Substitutions in a minibinder modelled against a lipoprotein

The binder covered a surface of the target lipoprotein built from several strands and their neighbouring loops. Aliphatic and aromatic side chains lay there among small polar groups and charges of both signs. The binder, 63 residues long, met this surface with two helices and the loop between them. All structures and effects on binding described here were computed, and none was measured.

Target sequence: MKLNKLTLAAFMLFTFTGCGGGGGIYPQPSDKYPFEAKMKALLGDNLKIVNSLRKAEVQISSFRFEKDPNKLKKVINQLEKDGWILKGHGQGVDTYCLGANNSINIVSPTAIGVYDYQGGKLNITDYNSDAISYSYNKWGEDLCE

Starting binder sequence: DKKLKEKIAEEIEKMFKKAMFKIIQTLQRNSPYDDDGEDFQDTWNKMEKILKKFMKKLKKLLQ

In silico complex, binder last:
């Protein structure tokens, strides 16, 4: 019987304790979700992603598309495949989290007033579009508590 | 104790950085529906500079 599980477990514990929590001097943000790459692989390289803020410690990246239930379903399926957990339903907004530091709002305006599940209002200027908004916060996403 | 004061300063800095990001998130609530998108890089850098200056003063006062 091979001992690969014990070797892999020891290696994962070493990397978690030594590298994942900020133990390295210049840690790669290993807990960041590769949002741009994932969405372009899923929806095409010509996808227009807006990076409102992109730093090692924080990120806000988003895109929108004309309402298309199949495209929205593909995004949700990819998030679930990648381990994202639905945290809450707002009004026209579903919030997914990957751990404590990554959040995605799936915005599909369907009513007057659009609010995330914690009551945060989103201002909508185009009710014929859906949006996917990714947020990363090294110190924790309030929506993922 | 010196180590306790250092931990207090670290927690205060974390609280401010969380608040800084929360401010940015509030400002960007229109960004998914903005054709050009807003760029908050410079805003974040300015807030970070102010925080660094404040934290230097706070650490001196805690000594």
């Amino acid at each position: 019987m091979k001992l690969n599980k014990l070797t892999l477990a020891a290696f994962m514990l070493f990397t978690f304790t030594g590298c994942g929590g900020g133990g390295g001097i210049y840690p790669q943000p290993s807990d960041k979700y590769p949002f741009e790459a994932k969405m372009k692989a899923l929806l095409g390289d010509n996808l227009k992603i807006v990076n409102s803020l992109r730093k090692a410690e924080v990120q806000i990246s988003s895109f929108r598309f004309e309402k298309d239930p199949n495209k929205l379903k593909k995004v949700i399926n990819q998030l679930e495949k990648d381990g994202w957990i639905l945290k809450g339903h707002g009004q026209g907004v579903d919030t997914y989290c990957l751990g404590a530091n990554n959040s995605i709002n799936i915005v599909s305006p369907t009513a007057i007033g659009v609010y995330d599940y914690q009551g945060g209002k989103l201002n909508i200027t185009d009710y014929n579009s859906d949006a996917i908004s990714y947020s990363y916060n090294k110190w924790g996403e309030d929506l993922c508590e | 104790d010196k180590k306790l004061k250092e931990k207090i300063a670290e927690e205060i800095e974390k609280m401010f950085k969380k608040a800084m990001f929360k401010i940015i998130q509030t400002l960007q609530r229109n960004s998914p529906y903005d054709d050009d998108g807003e760029d908050f890089q410079d805003t974040w850098n300015k807030m970070e500079k102010i925080l660094k200056k404040f934290m230097k003063k706070l650490k001196k006062l805690l000594q």

Each trial made one or more substitutions in the binder and compared the variant with the running best, which was initially the starting design.

The first trial made R29→Y + N30→H + E38→S + E48→H. In the first helix, R29 formed a salt bridge with the target's D116 and lay against G120, while N30 grazed the target's N123. The backbone of loop residue E38 hydrogen-bonded to the target's S52, and E48, in the second helix, sat near the like charge of the target's E57. The variant ranked worse and could not be placed reliably. Losing the salt bridge may have mattered, but no substitution was isolated.

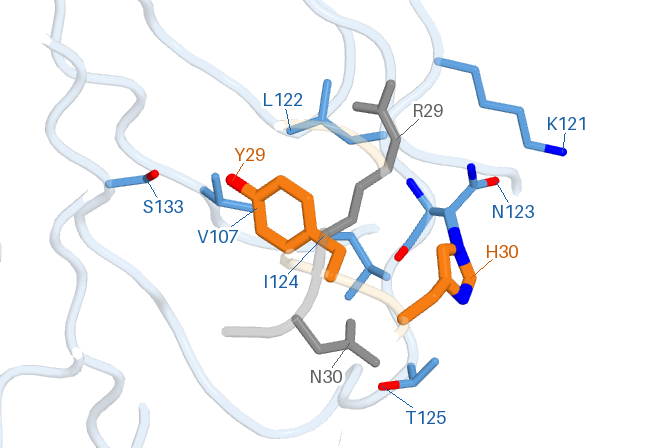
R29→Y + N30→H near the target's N123 and I124, with old side chains in gray, new ones in orange and target residues in blue. Only one of the repeated predictions is pictured each time, with dashes for its possible hydrogen bonds; the text goes by what most predictions agree on, which may be fewer bonds.

Trial 2 made K5→A early in the first helix, where the lysine had no lasting contact with the target. The ranking was essentially unchanged. Although the pose shifted, alanine also stayed clear of the target, as suited a position outside the interface.

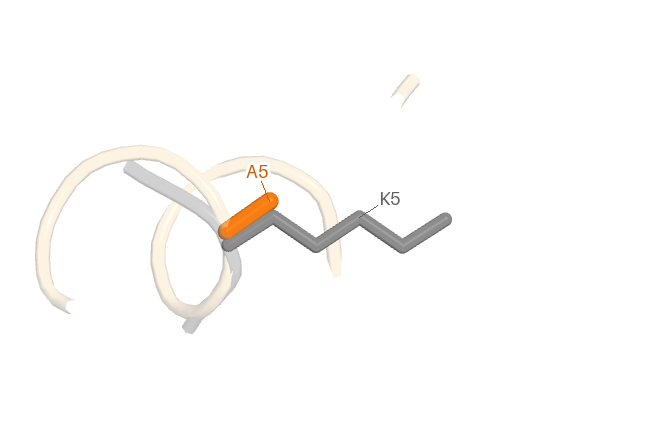
K5→A, with no target residue near enough to be drawn.

Trial 3 combined I24→V + E38→H. I24, in the first helix, brushed the target's L53 and I60, and E38 had its backbone bond to the target's S52. The calculation showed no real preference. V24 only skimmed I60, and H38 only skimmed S52. In the shifted pose, a backbone bond to the target's R64 passed from the binder's Y33 to P32, so gains may have offset losses.

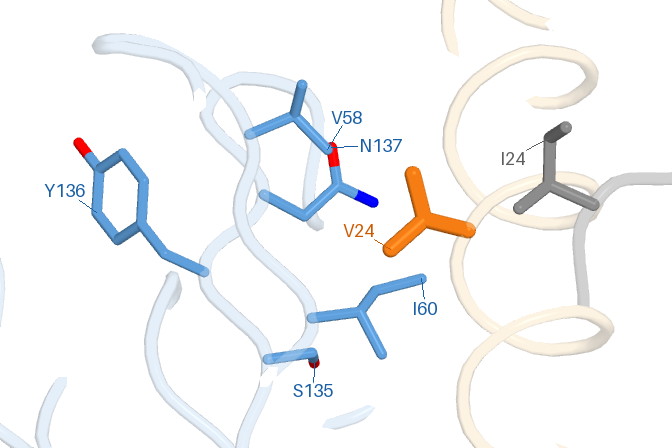
I24→V beside the target's V58 and I60.

In trial 4, K17→V replaced a first-helix lysine that paired with the target's E57 and rested against W139. This variant ranked about level with the running best. Valine kept the tryptophan contact without the salt bridge, suggesting that the charge pair was dispensable here.

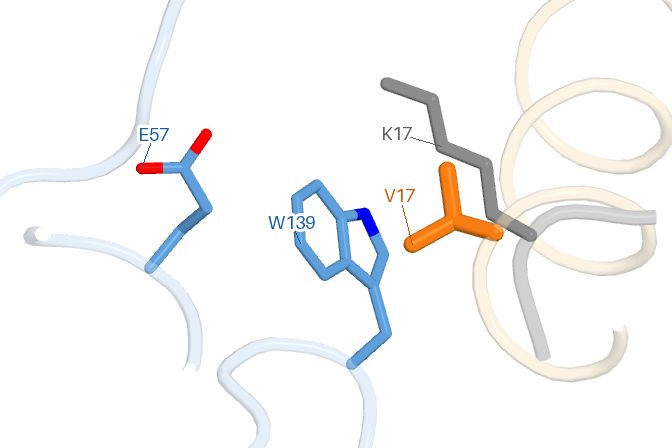
K17→V with the target's E57 and W139.

Trial 5 made W44→Q in the second helix, where the indole lay against the target's L53, K55, V58 and W139. The calculation disfavored it and gave no dependable pose. A smaller, polar glutamine probably could not cover this largely nonpolar patch.

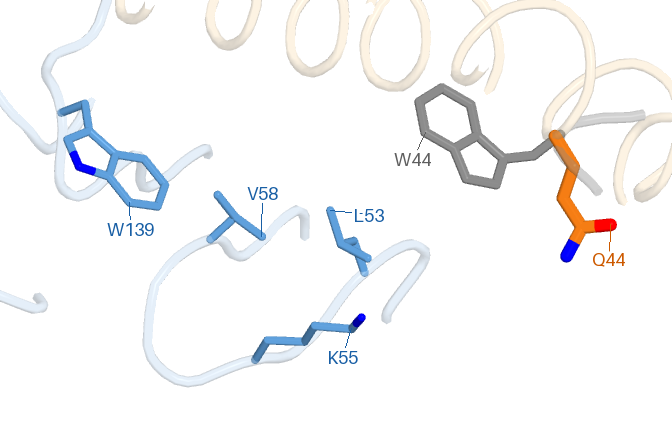
W44→Q among the target's L53, K55, V58 and W139.

Trial 6 introduced I24→R + N30→S + P32→V + D34→L. I24 lightly touched the target's L53 and I60, N30 its N123, and loop residue P32 its R64; D34 had no regular partner. The variant ranked far worse, with its placement uncertain. A charge beside nonpolar residues, or a loop loosened by losing proline, could have been responsible, though these effects were inseparable.

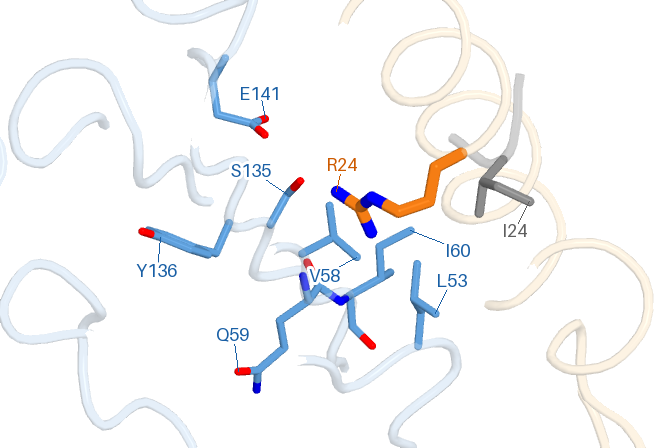
I24→R near the target's L53, V58 and I60, overlaid on the earlier pose.

Trial 7 made D39→P at a loop position in marginal contact with the target's S52. It ranked worse, and no trustworthy pose emerged. Proline restricts the backbone and may have distorted the stretch where the binder's E38 and F40 bonded to that serine.

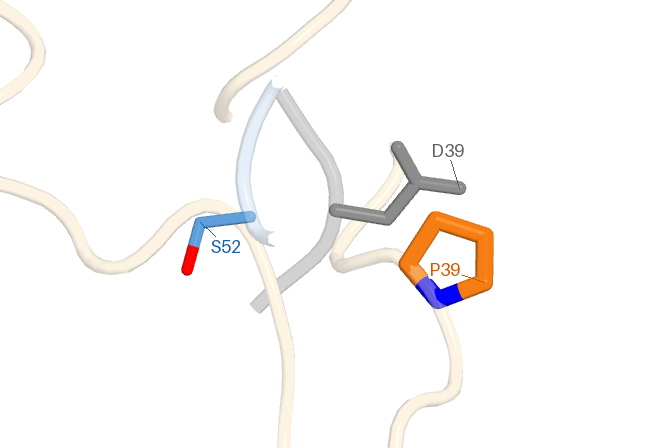
D39→P near the target's S52, overlaid on the earlier pose.

Trial 8 paired D35→Y + F40→M, both in the loop. D35 had no persistent contact, whereas F40 lay against the target's S52 and shared a backbone hydrogen bond with it. The ranking hardly moved. Y35 reached the target's R64, and M40 stayed against S52 without the bond. As the pose shifted, the binder's Y33 lost several contacts, perhaps cancelling any gain.

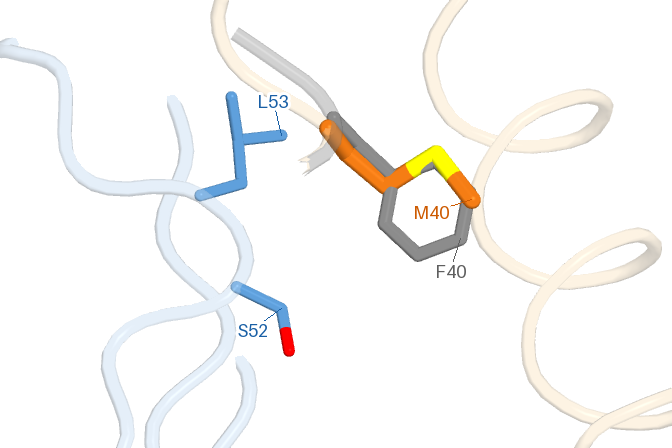
F40→M beside the target's S52 and L53.

Trial 9 made K17→I + Q25→K + Q41→S + W44→N across both helices. K17 contacted the target's E57 and W139, and Q25 hydrogen-bonded to its S135 and E141. Q41 met the target's L53 and the backbone of R54, while W44 covered the patch around the target's V58. The set was strongly disfavored, and the complex could not be modelled with confidence. Removing the tryptophan probably contributed, given trial 5, but the other substitutions may have added to the loss.

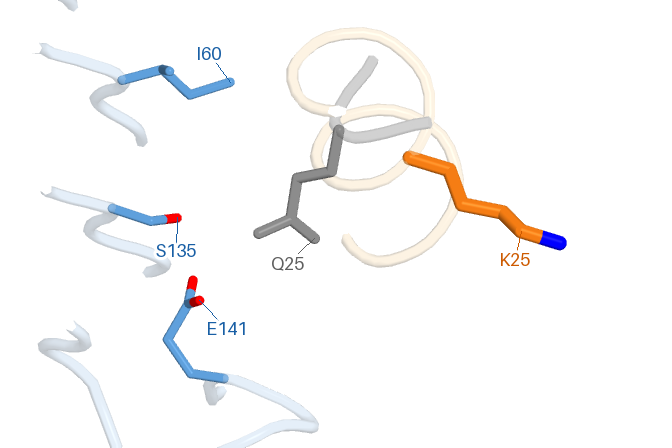
Q25→K near the target's S135 and E141, overlaid on the earlier pose.

Trial 10 made D39→N, at the loop aspartate that grazed the target's S52. The calculation favored it, and it became the running best. Asparagine touched S52 just as lightly, so local contacts did not explain the gain. The pose shifted, with the binder's K18 leaving the target's W139 for a salt bridge with D142, and Y33 no longer resting against the target's R64. Removing a negative charge from an acidic loop may have helped.

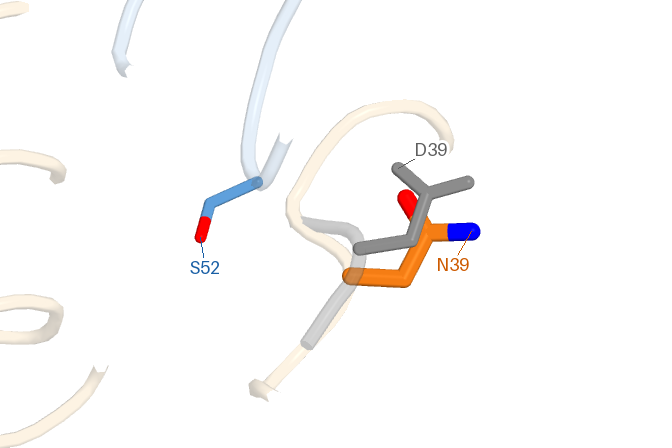
D39→N next to the target's S52.

On this new background, trial 11 made K17→E, reversing the charge of the lysine that met the target's E57 and W139. The result ranked far worse. The pose moved, and glutamate held neither contact. Since neutral valine had been tolerated, repulsion from E57 and loss of the tryptophan contact were likelier causes than the missing salt bridge alone.

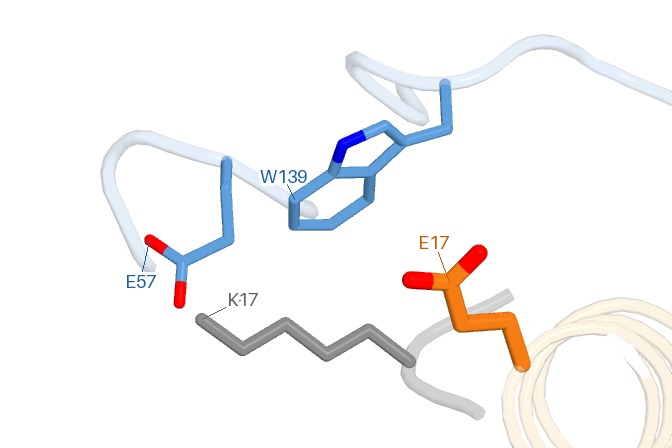
K17→E with the target's E57 and W139.

Trial 12 combined M15→Q + F40→Y. M15, in the first helix, had no stable target contact, and F40 lay against and backbone-bonded to the target's S52. The pair was neither favored nor disfavored. Despite a shifted pose, Q15 remained free and Y40 kept both interactions, so the added hydroxyl apparently offered little.

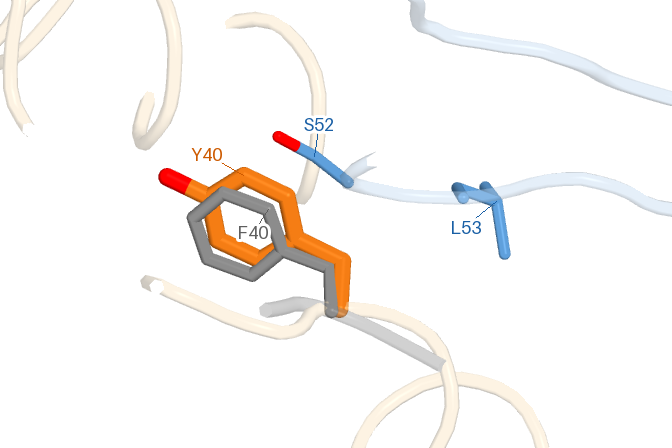
F40→Y beside the target's S52 and L53.

Trial 13 made K7→I + K18→L + G37→I + N45→D. In the first helix, K7 lay away from the target and K18 paired with the target's D142. Loop residue G37 brushed the target's V50, and N45, in the second helix, hydrogen-bonded to its K55. This variant ranked better, and all four substitutions were carried forward. In the shifted pose, L18 settled against the target's W139 and D45 formed a salt bridge with K55, while I7 and I37 made no lasting contact. Nonpolar cover for the indole and an acid for the lysine were plausible gains, although neither was tested alone.

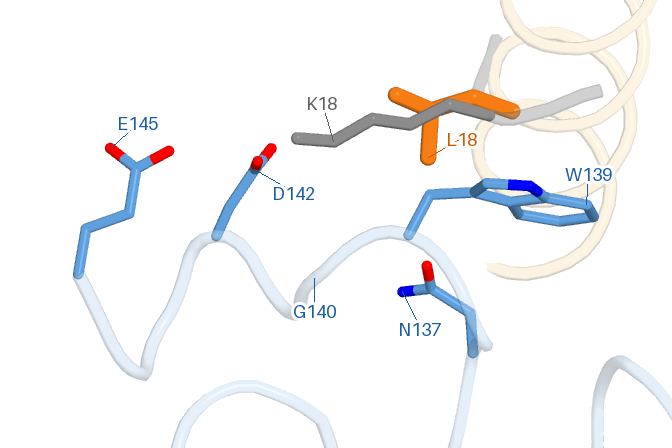
K18→L near the target's W139 and D142.

Trial 14 enlarged two aromatic residues through F21→Y + F40→W. F21, in the first helix, sat among the target's L53, V58, I60 and N137, and F40 rested against its S52. The ranking stayed much the same. Y21 gave up L53 but reached the target's Y136 and hydrogen-bonded to E141, while W40 contacted L53 and bonded to the backbone of S52. The binder's Q25 lost its bond to the target's S135, possibly offsetting these additions.

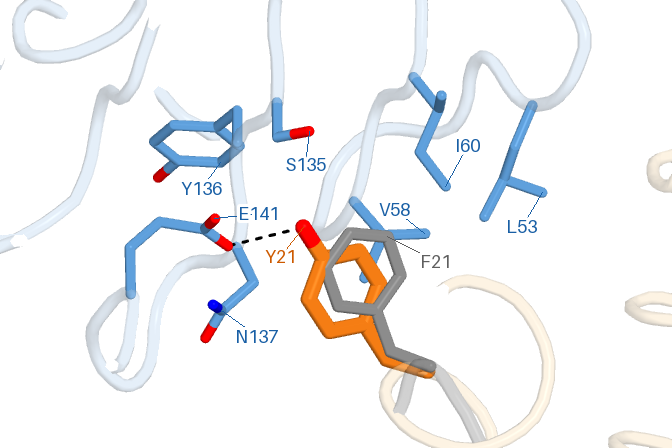
F21→Y among the target's V58, I60, Y136, N137 and E141.

Trial 15 made Q28→H + N30→Q in the first helix, where Q28 lay against the target's I60 and N30 skimmed its N123. No clear difference in rank followed. H28 kept I60 and hydrogen-bonded to the target's S133. Q30 bonded through its backbone to N123, but the binder's R29 lost its own bond there, suggesting an exchange with little net benefit.

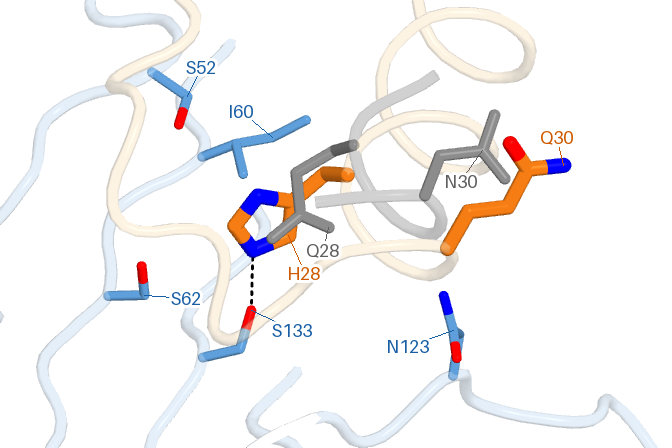
Q28→H + N30→Q near the target's I60, S133 and N123.

Trial 16 introduced K14→R + K17→R + N30→T + Q41→R. Both first-helix lysines touched the target's W139, K17 also paired with its E57, and N30 grazed its N123. Q41 lay along the target's L53 and R54, bonding to the latter's backbone. The calculation disfavored the combination. R14 and R17 preserved the lysines' contacts and T30 gained a backbone bond to N123, but R41 made only glancing contacts. Losing the glutamine's fit may have been costly, though the pose also shifted and the binder's R29 parted from the target's D116.

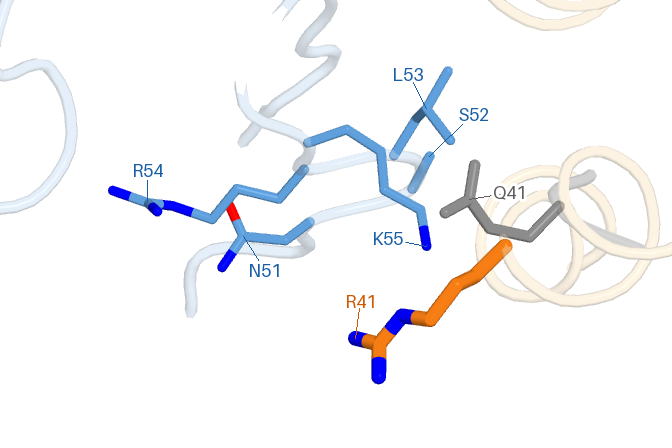
Q41→R beside the target's S52, L53, R54 and K55.

Trial 17 paired K17→I + I24→V. K17 met the target's E57 and W139, and I24 now rested against its L53. The variant ranked worse. I17 kept only W139, V24 moved to the target's I60, and the binder's F21 and R29 lost the target's L53 and D116, respectively. Similar substitutions had been tolerated in the starting design, so the cost may have arisen from their combination or the changed background.

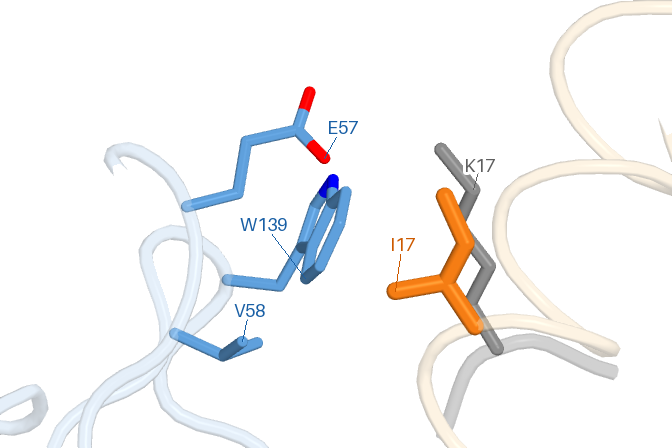
K17→I near the target's E57, V58 and W139.

Trial 18 made Y33→V + F40→K in the loop. Y33 lay among the target's R64, V107, I124 and A131, with a backbone bond to R64, while F40 touched the target's S52. This pair was disfavored. K40 still reached S52, but V33 had no sustained contact in the shifted pose. Valine was probably too short to fill the ring's site, although the lysine could have shared the blame.

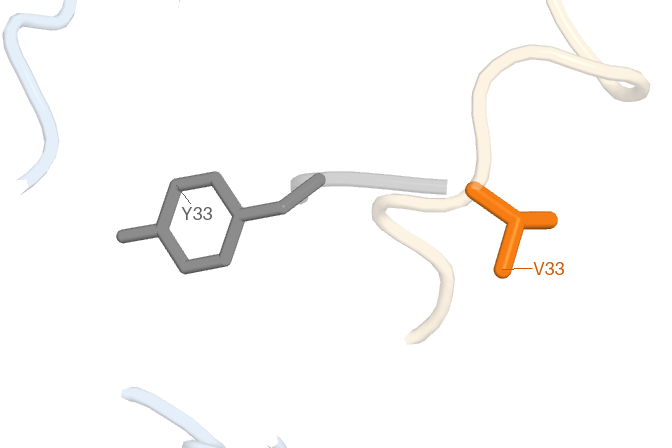
Y33→V, with no target residue near enough to be drawn.

Trial 19 combined M15→Q + Y33→F. M15 had no regular partner, and Y33 occupied the site formed by the target's R64, V107, I124 and A131. The variant ranked better and became the running best. Q15 brushed the target's E141. F33 kept the backbone bond and, though it left V107, added the target's P109, D126, S129 and D130. A ring without a hydroxyl may have seated more fully. M15→Q had brought no gain in trial 12, which pointed toward phenylalanine without isolating it.

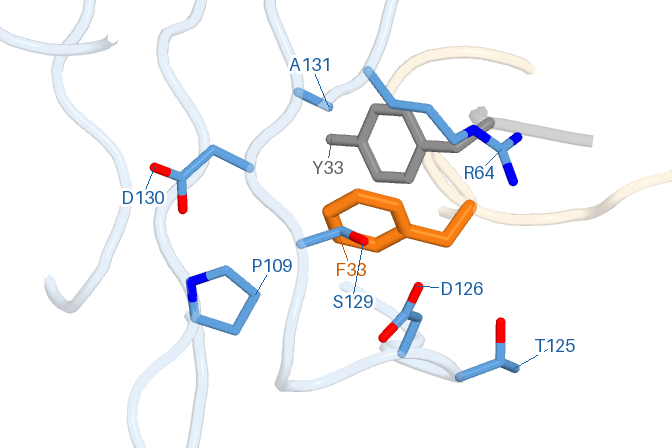
Y33→F among the target's R64, P109, D126, S129, D130 and A131.

This last variant was the best overall, carrying K7→I + M15→Q + K18→L + Y33→F + G37→I + D39→N + N45→D. It ranked far better than the start, and its interface was predicted with confidence.

Final binder sequence: DKKLKEIIAEEIEKQFKLAMFKIIQTLQRNSPFDDDIENFQDTWDKMEKILKKFMKKLKKLLQ

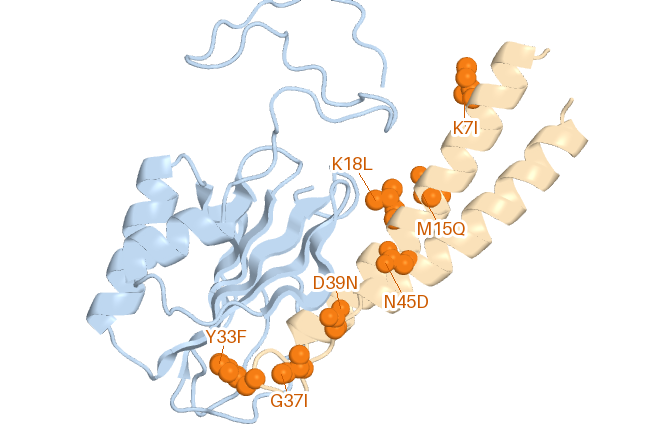
The final complex, with the target in pale blue, the binder in pale orange and side chains differing from the start as orange spheres.

Taken together, the predictions favored large rings at three binder positions: W44 over the target's L53, K55 and V58; F21 against its V58, I60 and Y136; and F33 among its R64, I124 and A131. Tyrosine appeared tolerable at position 21. The binder's K14, K17 and L18 covered the target's W139, with the lysines also pairing with its E141 and E57. Polar residues completed the modelled interface: the binder's Q25 and Q28 bonded to target serines, R29 to the target's S103, and Q41 to the backbone of its R54, while the binder's D35 and D45 paired with the target's R64 and K55. The calculation preferred asparagine at binder position 39 and accepted several bulky side chains at position 40.

The clearest things to avoid in the binder, according to the predictions, were glutamate at position 17, a smaller polar residue at 44 and proline at 39. Shrinking the ring at 33, adding charge at 24 and replacing R29 or Q41 also warranted caution, although those substitutions were disfavored only in combination with others.